# A minibinder for a DUF835 domain, one variant at a time

The target was a DUF835 domain-containing protein from Candidatus Methanomassiliicoccus intestinalis, possibly just one domain of it, and the starting design was a 73-residue minibinder.

Target sequence: MTLRCDTKIYLFEEKKPWNTNIAVRNEINNGKRILYVSKVPLPILKSQLDAPDHLINLKWFSARPEPDCVSPLNVEALSRTIKEFISHGPNGVIVLNGIDVMSNWTYFSKIYATLQNIKQIVSQNDHTLIITIDPTSIDARKLHLLETLVDKIVSKKSKSI

Starting binder: SIIDKILEIFKELKIVADDDDLSDHEKYEKQYKILKENLGDIFDEKKIIDILAVFYDKDDVDEQRTALKSVLQ

This is the structural model for those sequences.
């Protein structure tokens, strides 16, 4: 999976983040900085990505008060984390795997408004945003809103591995 | 075989994964503990995490078997 240089905001619809992680590994191999905020525990994510620590910033969607955690209750913390990442250099890739987790804790309208703001910040700073989600983990209206937010949808209806 | 033993343990990990009373953190900690208790005398911590990552990445037993062959090579 290779990201296009003229496309900034992606939605990957897949049961597990298989194609998302292929795309991320390709960007790491191209020397890109990565911010990956995930519902997957960090040791698992690190094993899946198998990448140099200096290129990857891993955060976990968790209410724990640790510096490597982003509370799913706190959409402002997500925005702040993304802004800080962008401030440290150009041409980074930001991955969000956990919108379904956030929707269990916060009204989706608030999440969506936050994603609209993040989209602007990412696009204005020549960064890339990937939202990866199991399309069955949220209701169809919420999925449709995410689909209208992004520039490109990558969806695999058949076996993709 | 060791892979068959690991696949049997994955059935216990599935019970944990399906427990709606556990947070995602609690699921991970319990799953790691199960693997460490059963395999900790054979594999180091990194390998146990790599094995657990197979469980997180694959739902199908045949895909898990193939991935485990690669992880244990």
């Amino acid at each position: 999976m290779t990201l296009r240089c003229d496309t900034k905001i992606y939605l990957f619809e897949e049961k597990k983040p298989w194609n998302t992680n292929i795309a991320v590994r390709n960007e790491i191999n191209n020397g890109k900085r990565i911010l990956y905020v995930s519902k997957v525990p960090l040791p698992i994510l690190k094993s899946q990505l198998d990448a140099p620590d200096h290129l990857i910033n891993l955060k976990w969607f968790s209410a724990r008060p640790e510096p490597d955690c982003v509370s799913p209750l706190n959409v402002e913390a997500l925005s702040r984390t993304i802004k800080e990442f962008i401030s440290h250099g150009p041409n980074g890739v930001i991955v969000l795997n956990g919108i379904d987790v956030m929707s269990n804790w916060t009204y989706f309208s608030k999440i969506y408004a936050t994603l609209q703001n993040i989209k602007q910040i990412v696009s204005q700073n020549d960064h890339t945003l990937i939202i990866t989600i199991d399309p069955t983990s949220i209701d169809a209206r919420k999925l449709h809103l995410l689909e209208t937010l992004v520039d490109k949808i990558v969806s695999k209806k058949s076996k993709s591995i | 075989s060791i892979i068959d033993k690991i696949l049997e343990i994955f059935k216990e990990l599935k019970i944990v994964a399906d427990d709606d009373d556990l947070s995602d953190h609690e699921k991970y900690e319990k799953q790691y503990k199960i693997l460490k208790e059963n395999l900790g005398d054979i594999f180091d911590e990194k390998k146990i995490i790599d094995i657990l990552a197979v469980f997180y990445d694959k739902d199908d037993v045949d895909e898990q078997r193939t991935a485990l062959k690669s992880v244990l090579q």

The site on the target spanned helical residues (Trp18, Pro43, Ile44, Ser47, Gln48), strand residues (Trp60, Phe61) and loop residues (Lys15, Lys16, Pro41, Ser62, Arg64, Cys69). The binder faced it mainly with helices 2 and 3. All structures and binding changes described here were computed, and none was checked by experiment. Each variant was made from the best design so far, called the current lead, and compared with it.

## 1. D50L and D59A

With D50L and D59A together, predicted affinity fell sharply. Binder Asp50, in helix 3, had hydrogen-bonded to target Ser47, and the loop residue Asp59 had formed a salt bridge with target Lys16. Leucine and alanine side chains can do neither job. The variant had no reliable placement on the target, and the two mutations' effects could not be separated.

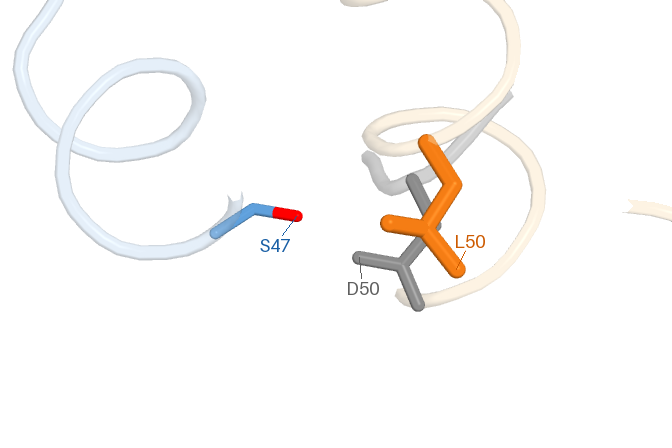
D50L near target Ser47, with the old side chain in gray, the new one in orange and target residues in blue. Each close-up shows one of several predicted models, with close polar atoms joined by dashes; a bond that most other predictions lack is treated as absent in the text.

## 2. Y28L and D50E

The pair Y28L and D50E made the binder far less likely to bind, by the model. Tyr28, in helix 2, had rested against target Pro41, Pro43 and Ile44. Leucine lacks its broad ring, while glutamate keeps Asp50's charge but reaches farther, perhaps too far for target Ser47. Either could have mattered, and the binding geometry became uncertain.

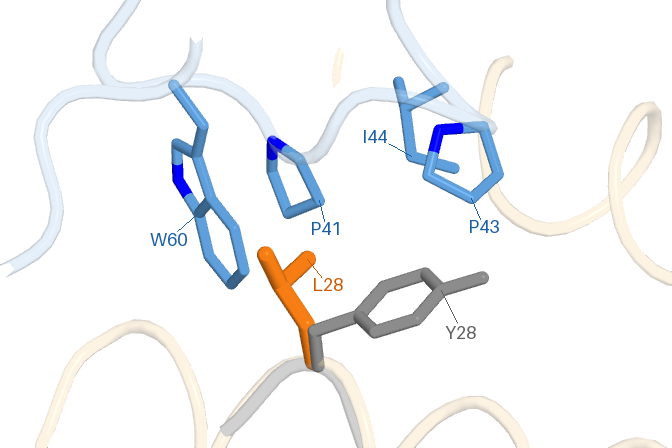
Y28L overlaid on the earlier design's pose, with target Pro41, Pro43, Ile44 and Trp60.

## 3. D57R

D57R was predicted to be very harmful. Asp57, in helix 3, had hydrogen-bonded to target Trp18 through both backbone and side-chain interactions. Arginine is long, positive and a hydrogen-bond donor, so it probably could not replace a compact acceptor. No dependable arrangement of the complex emerged.

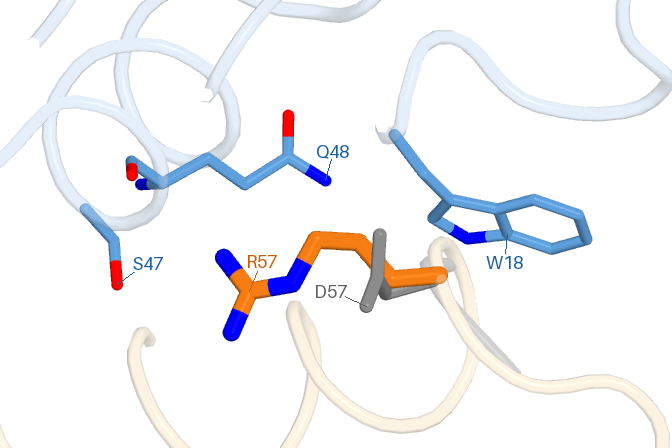
D57R superimposed on the earlier pose, beside target Trp18, Ser47 and Gln48.

## 4. D24N and Y56K

Predicted affinity was much lower with D24N and Y56K, and the binder's position was unresolved. Asp24, in helix 2, had made no lasting contact. Tyr56, in helix 3, had lain against target Pro41 and Ile44 and made a backbone hydrogen bond to Lys16. Exchanging that ring for a charged chain seemed the likelier cause, though neither mutation was tested alone.

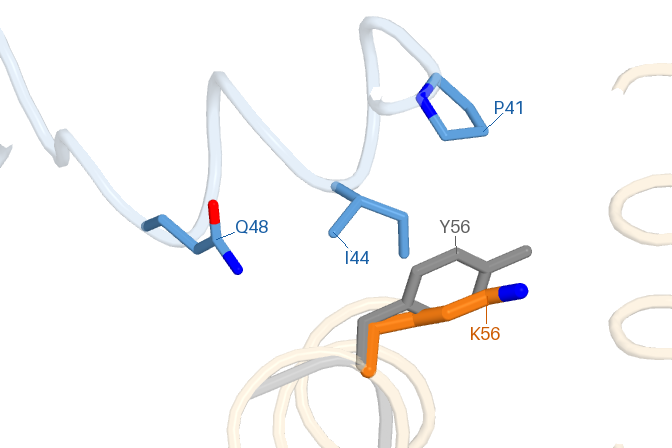
Y56K placed on the earlier pose, with target Pro41, Ile44 and Gln48.

## 5. Y28K

Y28K sent predicted affinity steeply down. The model could no longer settle on a bound position once Tyr28 stopped covering target Pro41, Pro43 and Ile44. Prolines pack well against aromatic rings, and this nonpolar patch presumably offered little to a flexible, charged lysine.

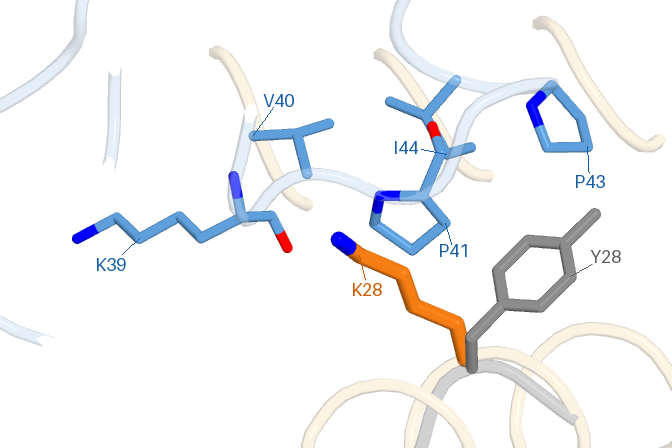
Y28K overlaid on the earlier pose, among target Lys39, Val40, Pro41, Pro43 and Ile44.

## 6. I49K and D59G

Combining I49K with D59G was predicted to do great harm. Ile49, in helix 3, had touched target Pro43, so lysine brought another charge toward the nonpolar patch. Glycine meanwhile removed the acid that had paired with target Lys16. Without a trustworthy model of the complex, either remained a plausible cause, and the starting design was still the current lead.

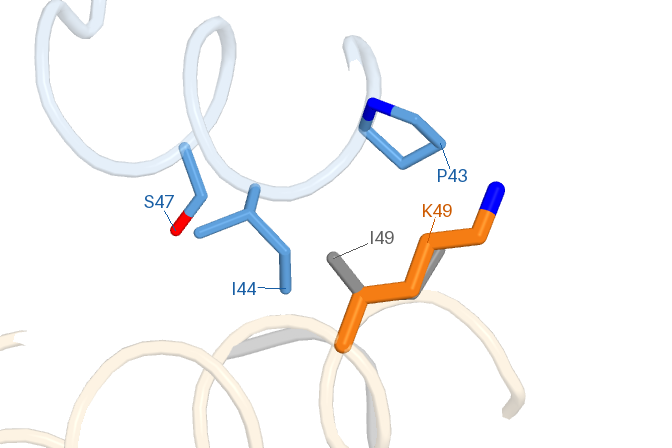
I49K superimposed on the earlier pose, near target Pro43, Ile44 and Ser47.

## 7. Y32F

Y32F left predicted affinity essentially unchanged. Neither ring at this helix 2 position made sustained contact with the target, so the hydroxyl appeared dispensable. The mutation was not kept.

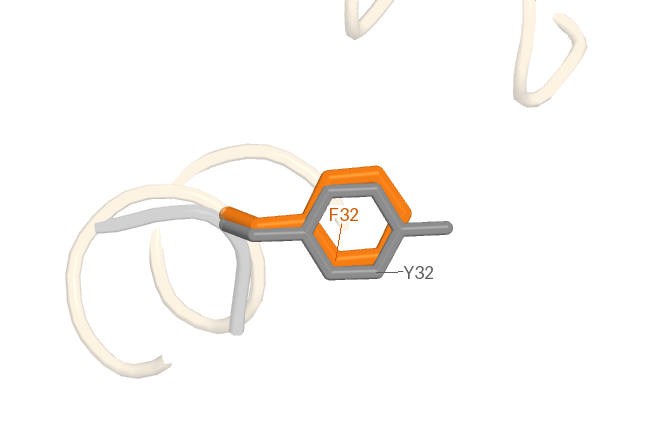
Y32F, with no target residue close enough to draw.

## 8. S23D

With S23D, predicted affinity rose sharply. Ser23, in the loop before helix 2, had no stable partner on the target, whereas aspartate formed a salt bridge with target Arg64. Supplying an opposite charge from a previously unused position likely explained the gain. This variant became the current lead.

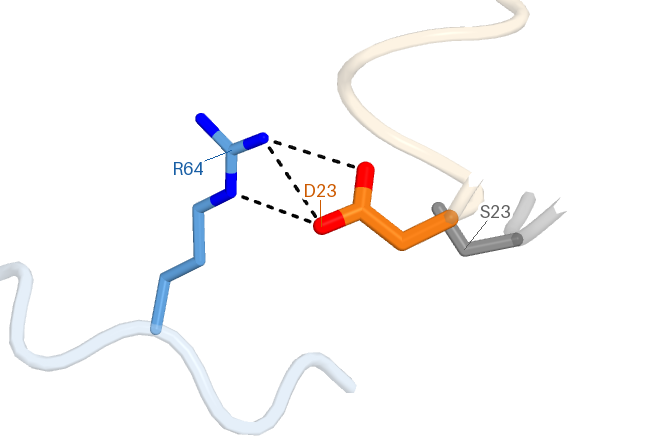
S23D beside target Arg64.

## 9. K58H

K58H was predicted to be harmless but no real help. The loop residue Lys58 had only grazed target Trp18, while histidine packed against it, and binder Asp57 gained a hydrogen bond to target Gln48. These added contacts brought no clear benefit, and Lys58 stayed.

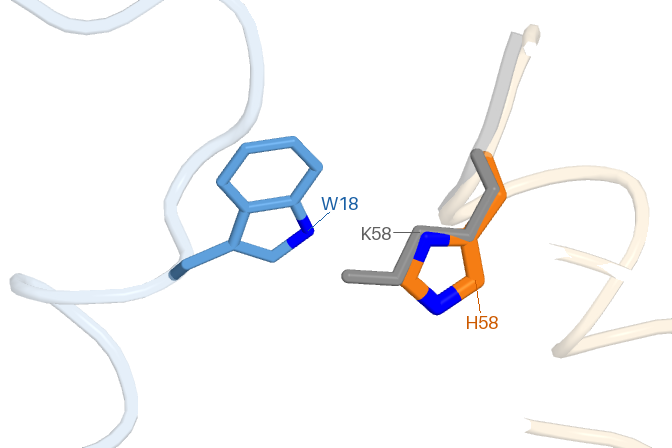
K58H next to target Trp18.

## 10. F55Y

After F55Y, the binder was about as likely to bind as before, by the model. This helix 3 position did not consistently engage the target with or without the added hydroxyl. The current lead kept phenylalanine.

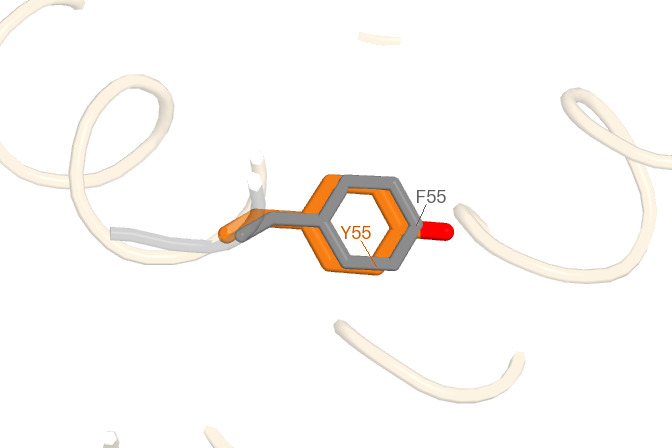
F55Y, with no target residue near enough to show.

## 11. D59Q

D59Q lowered predicted affinity. Glutamine still lay against target Lys16, but its neutral amide could not maintain Asp59's salt bridge. This single mutation suggested that the charge mattered beyond mere contact, and aspartate was retained.

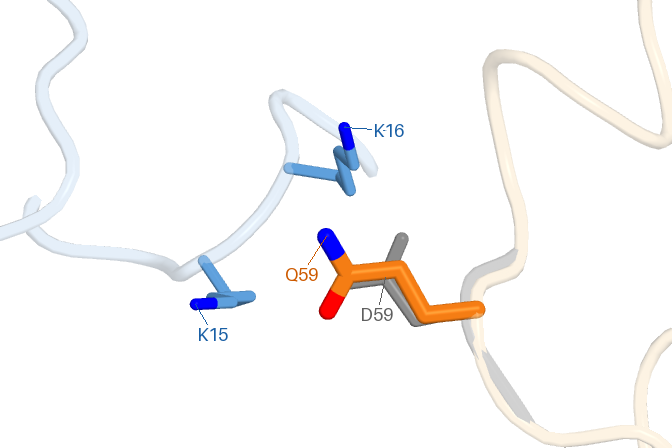
D59Q with target Lys15 and Lys16.

## 12. D21N

Predicted affinity held roughly steady with D21N, which was not adopted. This loop residue had no persistent target contact in either form. In contrast to position 59, it apparently had no partner to miss its charge.

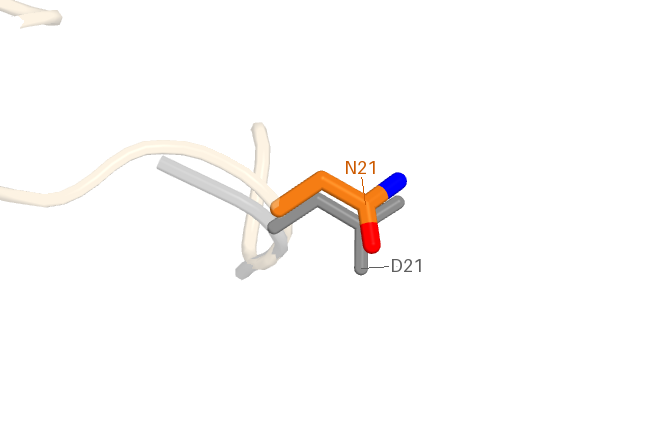
D21N, with no target residue within drawing range.

## 13. L13V

L13V was predicted to be helpful. Neither leucine nor the smaller valine at this helix 1 position made regular contact with the target, so the contacts did not explain the gain. The variant became the current lead, now carrying L13V and S23D.

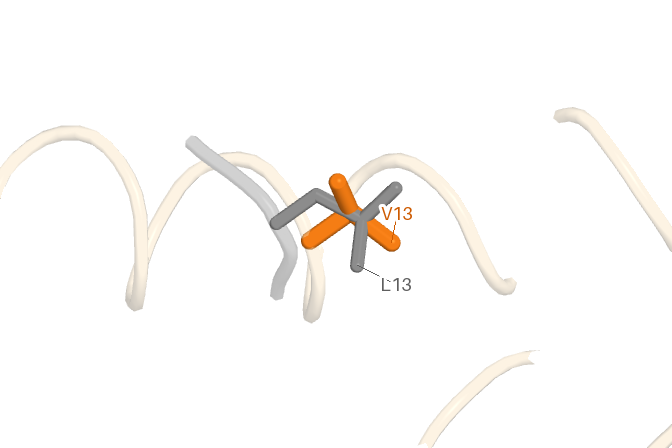
L13V, with no target residue nearby to display.

## 14. H25K and D59E

H25K with D59E produced a large fall in predicted affinity. In the current lead, His25 of helix 2 packed against target Trp60 and Arg64 and hydrogen-bonded to Ser62. Lysine kept the packing and formed a salt bridge with target Glu66, but lost the hydrogen bond and put positive charge near Arg64.

Asp59 had by then paired with both target Lys15 and Lys16, whereas glutamate paired only with Lys16. Repulsion and lost polar contacts may have outweighed the new salt bridge, but neither mutation could be singled out. Both were dropped.

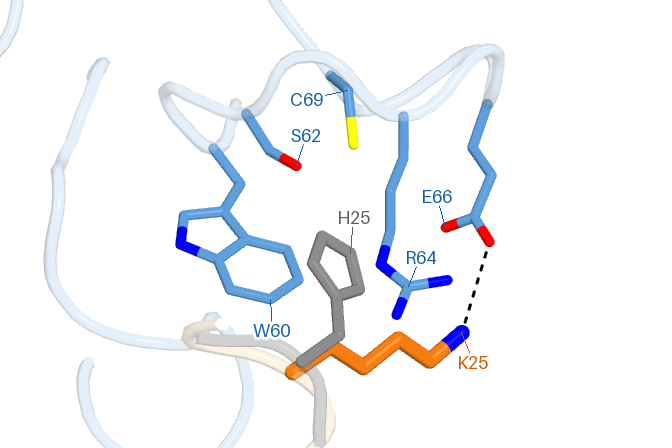
H25K among target Trp60, Ser62, Arg64, Glu66 and Cys69.

## 15. Y56H

Y56H made binding much less likely, by the model. Histidine preserved Tyr56's backbone hydrogen bond to target Lys16 and its packing against Pro41 and Ile44, so the contacts alone did not account for the loss. A smaller, more polar ring may have covered that surface less well, consistent with the variant containing Y56K. Tyrosine remained.

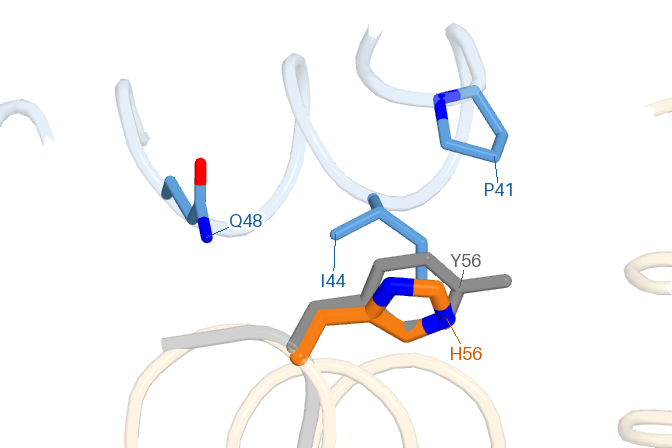
Y56H with target Pro41, Ile44 and Gln48.

## 16. D24S and E37D

Predicted affinity was higher with D24S and E37D, both in helix 2. Asp24 had only brushed target Trp60, while the smaller serine packed against it and formed a hydrogen bond. Position 37 had no steady contact before or after. The Trp60 interaction offered a plausible explanation, although the mutations were only tested together. Both were carried forward.

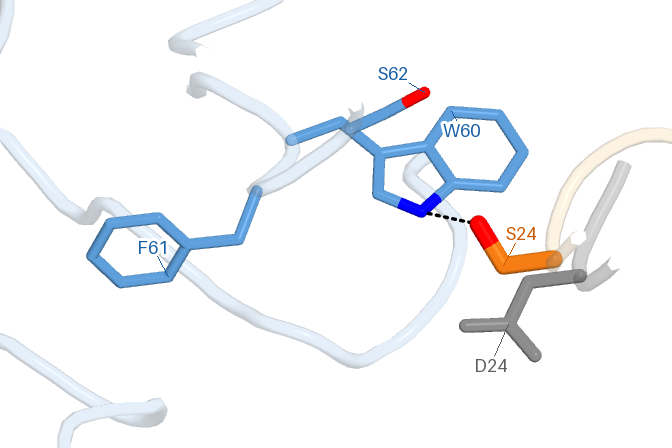
D24S beside target Trp60, Phe61 and Ser62.

## What the target wanted

The best design carried L13V, S23D, D24S and E37D. Its predicted affinity was far higher than the starting design's, and its interface was modelled with confidence.

Final binder: SIIDKILEIFKEVKIVADDDDLDSHEKYEKQYKILKDNLGDIFDEKKIIDILAVFYDKDDVDEQRTALKSVLQ

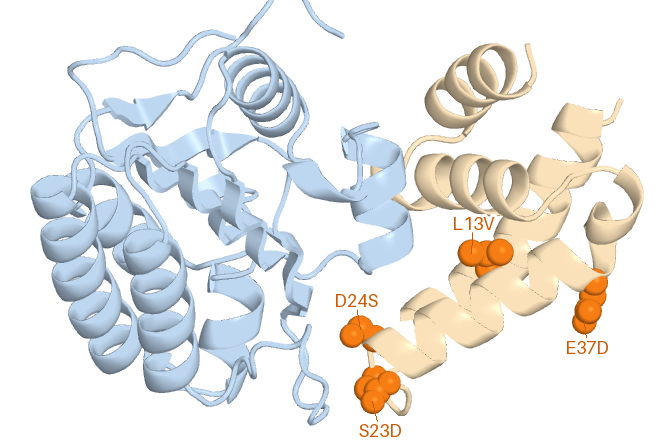
The final complex, with the target in pale blue, the binder in pale orange and side chains differing from the start as orange spheres.

The predictions favored nonpolar cover for target Pro41, Pro43 and Ile44, supplied by the large rings of binder Tyr28 and Tyr56 together with Ile49, Leu52 and Ala53. Leu52 and Ala53 were never varied.

Around that patch, they favored short acidic side chains: binder Asp23 for target Arg64, Asp59 for Lys15 and Lys16, and Asp57 for hydrogen bonding to Trp18. With evidence only from paired mutations, they also favored Asp50 at target Ser47, a small polar Ser24 at Trp60, and His25 against Trp60, Ser62 and Arg64. Binder Val13 was preferred for reasons the interface did not reveal.

The changes to avoid, by the model, were lysine at binder position 28, histidine at 56, arginine at 57 and loss of the negative charge at 59. The paired mutations also cautioned against lysine at 25, 49 or 56, where it would approach the target's Arg64 or its nonpolar patch.